Minibinder design against a bacterial rhodanese domain-containing protein

Target, a rhodanese domain-containing protein from bacteria: MAGFRKIVDDRGDRLIIDVREPEEFAAGHVPGAIHIPRGILEFRIWKYVGFPDEPNMGTPIYLYCGSGSRCSLAEKSLQDLGFTRVTAVIMRLEDWRKAGFPLVR

Starting binder: SLEARAYRRIRRKYGEVLAEAFLLFIAFGKKHGAEALDRHLRNVLRAVSGRRWKRIVRDYIKDVRKVMAEVERRRRRQ

The two are predicted to dock like this:
């Protein structure tokens, strides 16, 4: 969780993806995260990695959800697509909030 | 245009998300060739999960391929 906080604070060229449902995202999400519900990830990811040019499959991608289970499935999907730098952030978003880490609406 | 009519058909049949992706996939195919697009679409099919969802995606990919083939035929005449 602390290591992910550093990524949120200094994102650079990394993607942070919230794979939760729309109402969860609207209720509060990690600053700088893009929203792609897990069920449509394999279709919506492309616009963020360079399509219609040659996609950057080496883009560093961090996935989170509410408790870690959905983002583990999303990690496998992106790895199956050929993404080489995918990290599922295993955390409870509730713990992020309790730690006083930033959330935006 | 050919792409605009196809987009509306795809949207009616598969919804907004797949229709938006369709535009990106066709643009990719126009830039890199139909074979490159086909390899990409096969990878997408492999990566999705769920038997019913995979069936829907397979049908969607067939429709994308048909449009790309028509785009290729049209460009050869121009």
């Amino acid at each position: 969780m602390a290591g992910f906080r550093k990524i949120v604070d200094d994102r650079g060229d990394r993607l942070i993806i919230d794979v939760r449902e729309p109402e969860e995202f609207a209720a509060g999400h990690v600053p700088g995260a893009i929203h792609i519900p897990r069920g449509i990830l394999e279709f919506r990811i492309w616009k963020y990695v360079g399509f219609p040019d040659e996609p950057n499959m080496g883009t560093p991608i961090y996935l989170y959800c509410g408790s870690g289970s959905r983002c583990s499935l999303a990690e496998k999907s992106l790895q199956d697509l050929g993404f080489t730098r995918v990290t599922a952030v295993i955390m409870r978003l509730e713990d992020w909030r309790k730690a006083g880490f930033p959330l935006v609406r | 245009s050919l792409e605009a009519r196809a987009y509306r058909r795809i949207r009616r049949k598969y919804g907004e998300v797949l229709a938006e992706a369709f535009l990106l996939f066709i643009a990719f195919g126009k830039k890199h060739g139909a074979e490159a697009l086909d390899r990409h679409l096969r990878n997408v099919l492999r990566a999705v999960s769920g038997r019913r969802w995979k069936r829907i995606v397979r049908d969607y990919i067939k429709d994308v391929r048909k449009v790309m083939a028509e785009v290729e035929r049209r460009r050869r005449r121009q």

All structures and binding outcomes here are model predictions, and experiments might show something different.

Round 1 introduces H32W/H40R into the starting binder, and the result is about level with this parent by the score. In the binder's second helix, W32 keeps the histidine's hydrogen bond to the target's P52 backbone and also lies against D53 and E54. In the third helix, R40 stays on the target's F51 but trades W46 for P55. Gains and losses may cancel, and the parent is kept.

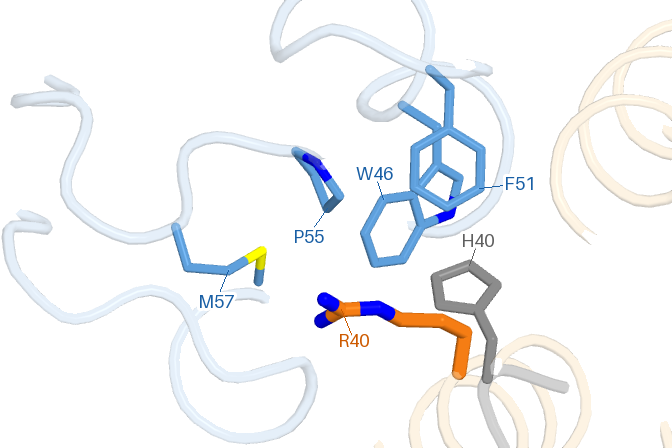
H40R near the target's W46, F51, P55 and M57, with the old side chain in gray, the new one in orange and target residues in blue. Each close-up shows one of several predicted models, with close polar atoms joined by dashes; some don't hold up in repeat predictions, and the text doesn't count them.

Round 2 tests F28L/K31R, which is far inferior by the score. The binder's F28 covers the target's F51 and P52, whereas the smaller leucine reaches only F51. R31 preserves the salt bridge to the target's D53 and adds P52. Elsewhere, the binder's F25 loses the target's F43, and H40 loses W46. Thinner hydrophobic packing is a plausible cause, though the two mutations cannot be separated.

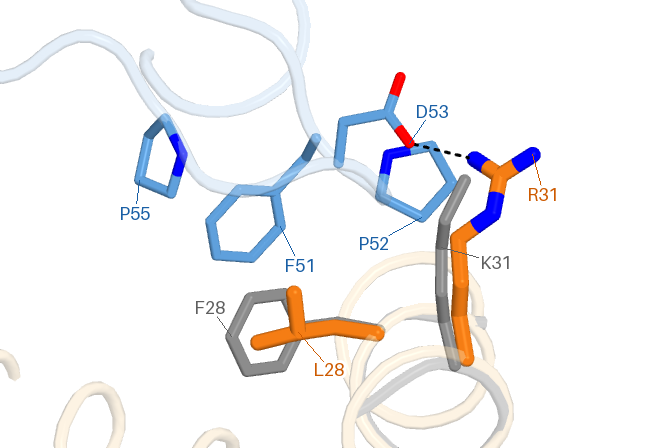
F28L and K31R with the target's F51, P52, D53 and P55.

With A47E/V48I in round 3, the score is much inferior to the parent's. The binder's A47, at the end of the third helix, normally sits against the target's D80 and L81, and V48 in the following loop meets E42 and F43. The variant cannot be placed reliably on the target. A glutamate so near the acidic D80 could be repelled, and the extra bulk of isoleucine may also matter.

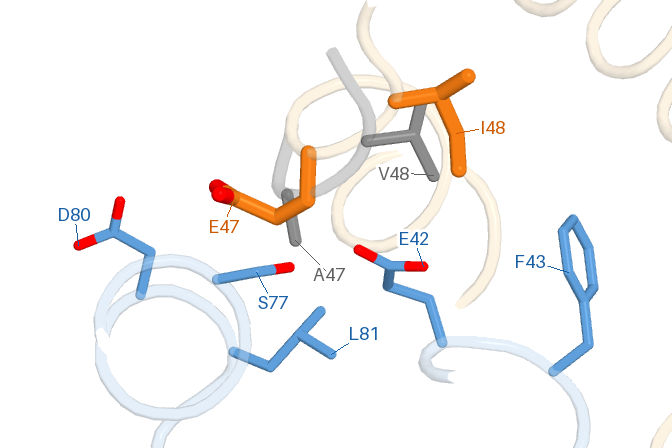
A47E and V48I beside the target's E42, F43, S77, D80 and L81.

Round 4 brings H32Q/N43R, and the design is superior by the score. The contacts explain little of this. Q32 only grazes the target's P52, D53 and E54, without the histidine's hydrogen bond. The binder's R43 brushes the target's D80 as well as the L81 that asparagine skimmed, and K31 gains contact with P52. A positive charge near D80 might help, but neither mutation is tested alone. Both are carried forward in the new parent.

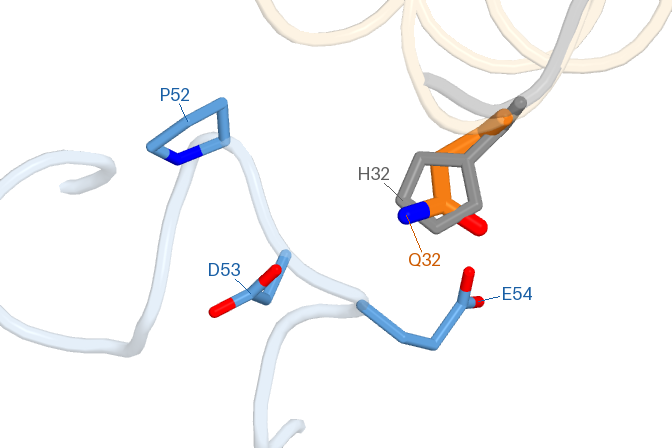
H32Q next to the target's P52, D53 and E54.

In round 5, F25V/A47N proves far inferior by the score. The binder's F25 lies among the target's aromatic F43, W46 and F51, while valine retains only a faint touch on F51. N47 still meets the target's D80 and L81 but lacks the backbone hydrogen bond to S77 that A47 makes in this parent. The binder's Y60 also loses the target's F43, and V48 loses E42. Removing the ring probably leaves a gap in the aromatic cluster, although the asparagine may share the cost.

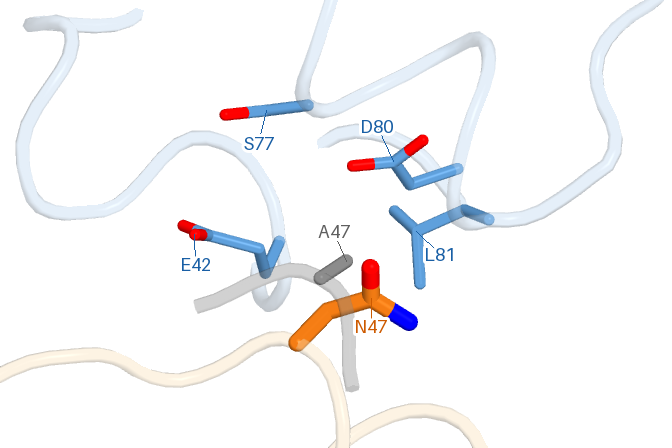
A47N among the target's E42, S77, D80 and L81.

Round 6 pairs V17I/V44Y and scores as markedly inferior. In the parent, the binder's V17 rests on the target's I40, and V44 fits against the target's F43 and L81. The model finds no dependable arrangement for the variant. Tyrosine is much the larger change and may not fit where valine does, but the isoleucine cannot be cleared.

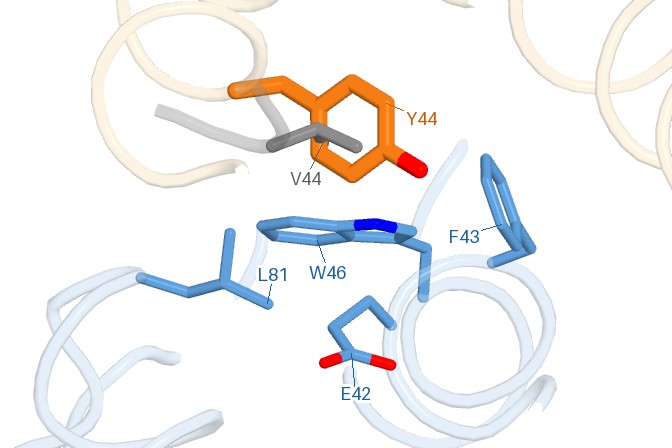
V44Y with the target's E42, F43, W46 and L81.

The mutations in round 7 are K31R/A47P, and by the score they are heavily inferior. The parent's K31 engages the target's P52 and D53, and A47 contacts S77, D80 and L81. The variant's position is too uncertain to say what survives. Proline lacks an amide hydrogen and could distort the end of the binder's third helix. However, K31R is also present in the inferior round 2 design, so it remains a suspect.

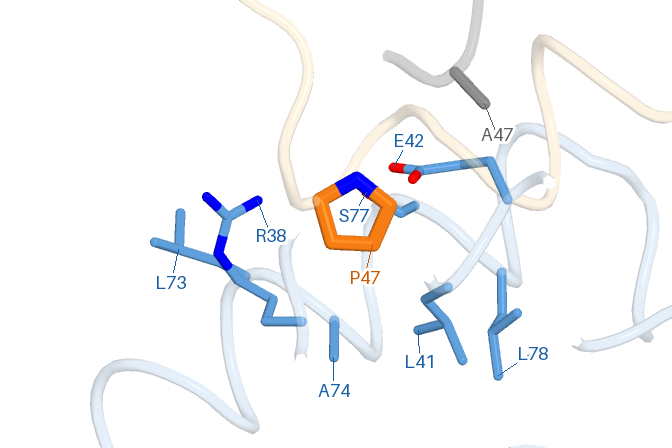
A47P superimposed on the parent's pose, with the target's R38, L41, E42, L73, A74, S77 and L78.

Round 8 makes H40I/A47V, which comes out superior by the score. The binder's I40 meets the same target residues as histidine, W46 and F51, but offers their rings a wholly nonpolar surface. V47 gives up the backbone hydrogen bond to the target's S77, while its side chain touches E42, S77, D80 and L81. The binder's R43 also settles against L81. Better hydrophobic packing at either site could explain the gain, and this design becomes the parent.

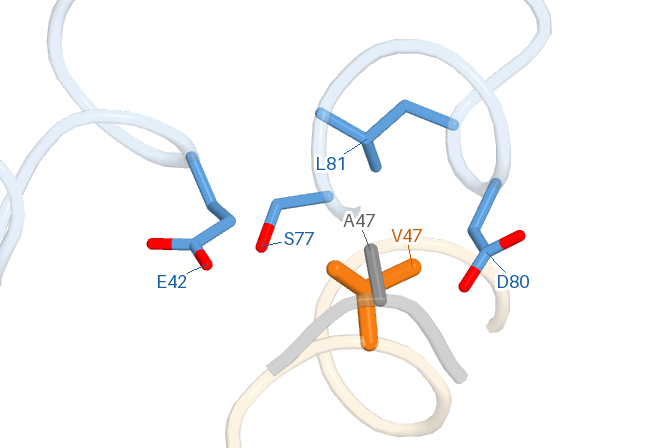
A47V alongside the target's E42, S77, D80 and L81.

F25Y/Q32N, in round 9, is inferior by a wide margin in the score. In the current parent, F25 sits among the target's F43, W46 and F51, and Q32 hydrogen-bonds to the P52 backbone and touches D53. No trustworthy complex is predicted for the variant. The tyrosine hydroxyl may be hard to accommodate among the rings, and the shorter asparagine may fall short of P52.

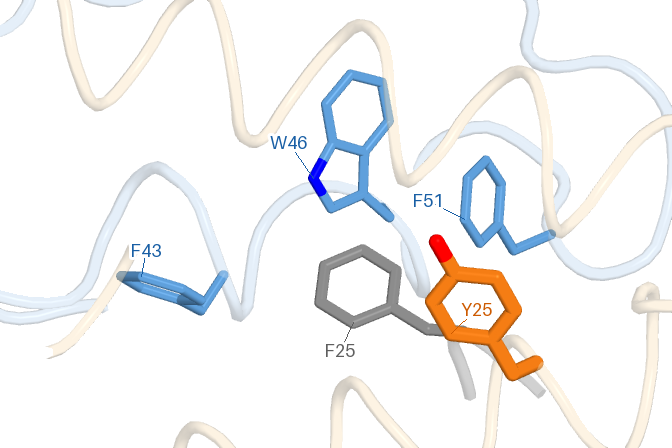
F25Y overlaid on the parent's pose, with the target's F43, W46 and F51.

Round 10 tries F25Q/F28Y and gives a greatly inferior score. The parent's F28 spans the target's F51, P52, D53 and P55, adjoining the aromatic patch under F25. The variant's placement is uncertain, so its contacts cannot be read. A polar amide seems a poor substitute for a ring at binder position 25, in keeping with the results for valine and tyrosine, though each comes with another mutation.

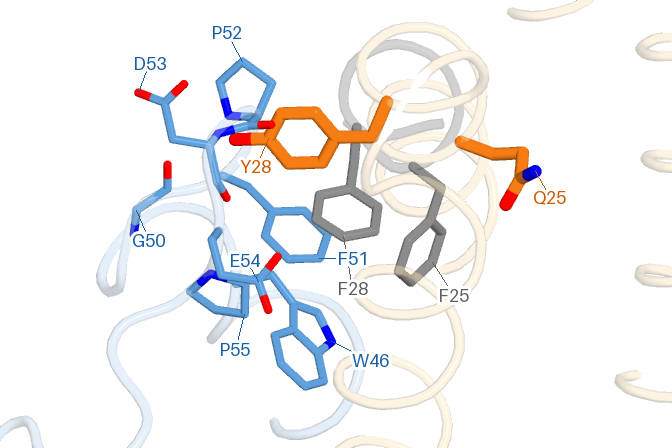
F25Q and F28Y set on the parent's pose, with the target's W46, G50, F51, P52, D53, E54 and P55.

For V17I/I40K in round 11, the score is far inferior. The binder's I17 touches the target's I40 just as valine does. The binder's K40 keeps the target's W46 but loses F51. Nearby, the binder's L24, F25 and F28 lose the target's W46, F43 and D53, respectively. Lysine may unsettle the aromatic patch, yet arginine is tolerated here in round 1, where it stays on F51, so charge alone is an insufficient explanation. V17I, shared with round 6, may contribute.

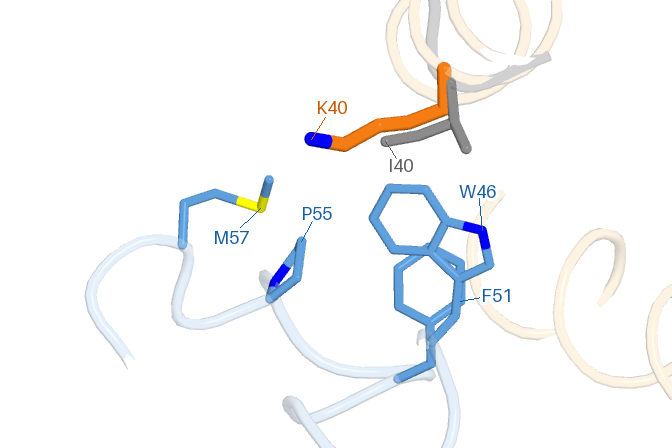
I40K near the target's W46, F51, P55 and M57.

Round 12 examines V17E/Q32H, which ties approximately with the parent by the score. The binder's E17 stays against the target's I40 and adds a salt bridge to the target's R44. H32 makes the same P52 hydrogen bond and D53 contact as glutamine, while the binder's F28 loses D53. The added salt bridge brings no evident net benefit, and neither mutation is adopted.

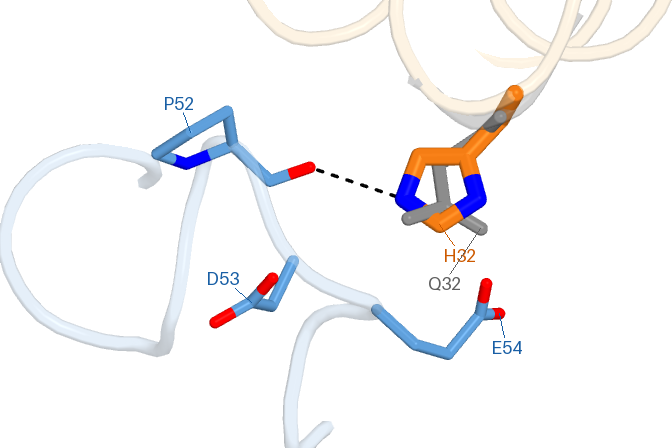
Q32H beside the target's P52, D53 and E54.

In round 13, R43K/V47A leaves the score essentially unchanged. The binder's K43 touches the target's L81 but lacks the hydrogen bond that arginine makes to its backbone in this parent. A47 keeps the target's S77, D80 and L81 and loses E42. Since returning to alanine costs little in this pairing, the gain in round 8 may owe more to H40I. The parent stays.

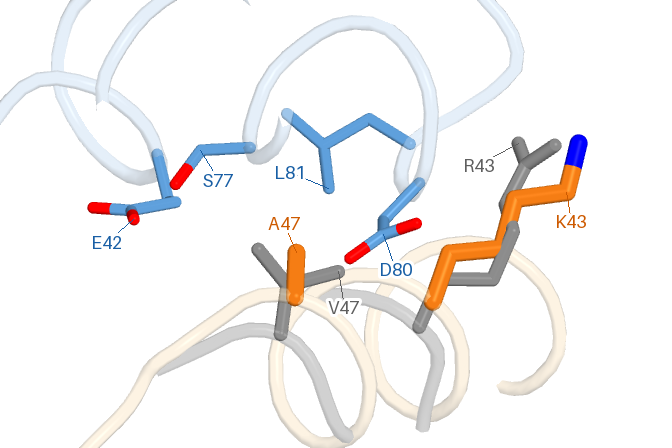
R43K and V47A with the target's E42, S77, D80 and L81.

Round 14 combines F28Y/I40V, and the design is comparable to the parent by the score. The binder's Y28 retains all the phenylalanine's contacts and adds a hydrogen bond to the target's E54. The binder's V40 still meets the target's W46 and F51. Both mutations preserve the character of the side chain, which probably explains the tolerance, but they are not carried forward. This result points to F25Q as the likelier problem in round 10.

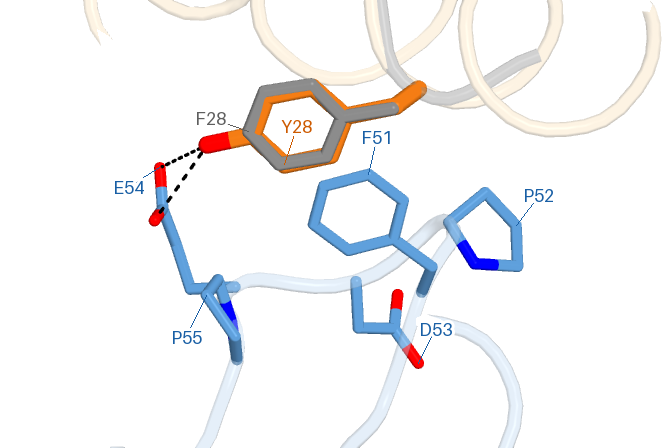
F28Y along the target's F51, P52, D53, E54 and P55.

A21Y/K31T follows in round 15 and is sharply inferior by the score. The parent's A21 lies directly against the target's F43, and K31 forms the salt bridge to D53. The model cannot settle on how the variant docks. A tyrosine probably overfills the space taken by alanine's methyl group, and threonine has no charge to pair with D53. Either could account for the drop.

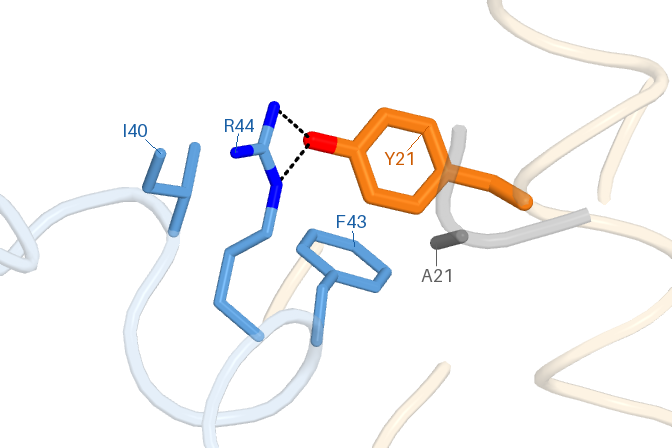
A21Y with the target's I40, F43 and R44.

Round 16 installs R43W/V44Y, yielding a much inferior score. In the parent, R43 hydrogen-bonds to the target's L81 backbone, and V44 touches the target's F43 and W46. The variant has no reliably modelled position. V44Y now appears in poor designs with different partners, which suggests that the site is too tight for tyrosine, although the bulky tryptophan may add to the trouble.

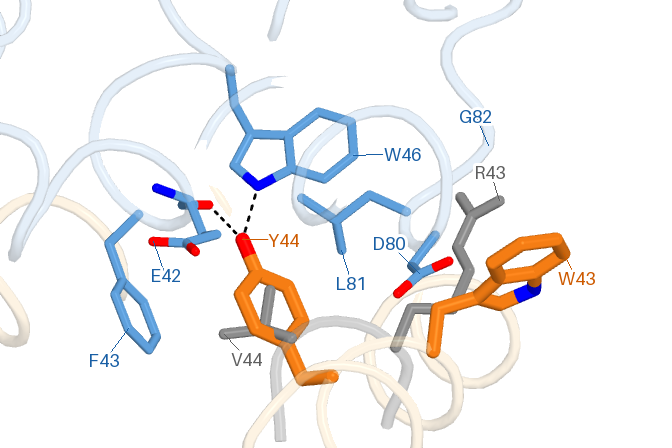
R43W and V44Y near the target's E42, F43, W46, D80, L81 and G82.

R43K/R74E in round 17 is neither superior nor inferior to any clear degree by the score. The binder's K43 again contacts the target's L81 without the backbone hydrogen bond. Position 74, in the binder's fourth helix, has no consistent target contact as arginine or glutamate. This is therefore nearly a test of R43K alone, and it suggests that the hydrogen bond is dispensable. The parent is retained.

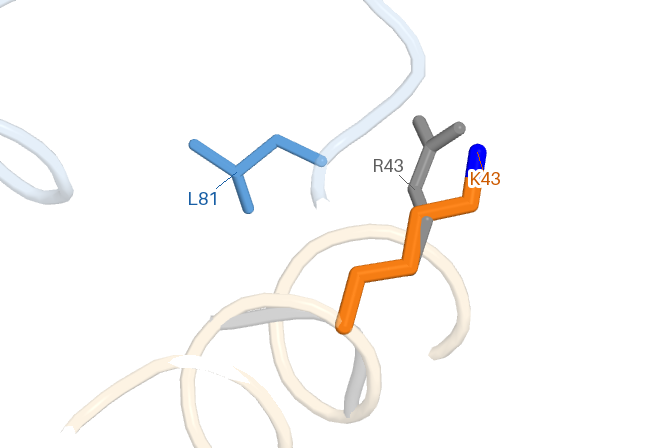
R43K next to the target's L81.

Round 18 tests R43K/W53F, and the result is far inferior by the score. The parent's W53, in the fourth helix, rests against the target's F43, and the variant cannot be docked with any certainty. Because R43K is tolerated in rounds 13 and 17, W53F is the probable cause. The smaller ring may cover the target's F43 less well or weaken the binder's own core.

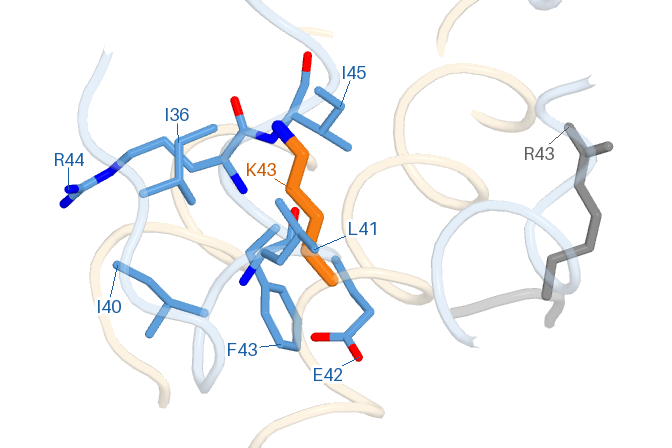
R43K placed on the parent's pose, with the target's I36, I40, L41, E42, F43, R44 and I45.

The best design overall is the round 8 parent, which carries H32Q/H40I/N43R/A47V. It is superior to the starting binder by the score, and its interface is predicted with confidence.

Final binder: SLEARAYRRIRRKYGEVLAEAFLLFIAFGKKQGAEALDRILRRVLRVVSGRRWKRIVRDYIKDVRKVMAEVERRRRRQ

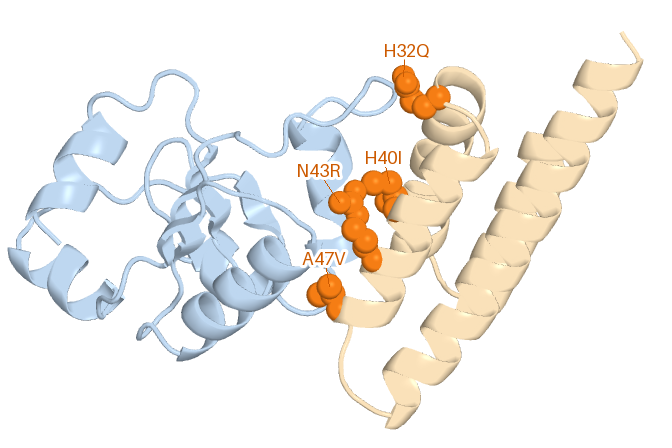
The whole final complex, with the target in pale blue, the binder in pale orange and side chains that differ from the start as orange spheres.

The predictions favor a close-fitting hydrophobic surface around the target's F43, W46 and F51. The binder's L18, A21, F25, V44, V48, W53, V57 and Y60 surround F43, while L24, F25 and I40 cover W46 and F51. The preferred pattern is phenylalanine at binder position 25, tryptophan at 53, small side chains at 21 and 44, and isoleucine or valine at 40.

Along the target's loop from F51 to P55, the predictions favor phenylalanine or tyrosine at binder position 28, lysine at 31 to pair with D53, and glutamine or histidine at 32 to reach the P52 backbone. Near the target's D80 and L81, they favor arginine or lysine at binder position 43 and alanine or valine at 47. The binder's E20 pairs with the target's R44, though it is never varied.

The changes to avoid are replacing F25, K31 or W53, shrinking F28, putting tyrosine at 21 or 44, and putting a polar residue or proline at 47. V17I, I40K and R43W also occur only in inferior designs. All these mutations come in pairs, so the case against any single one remains an inference.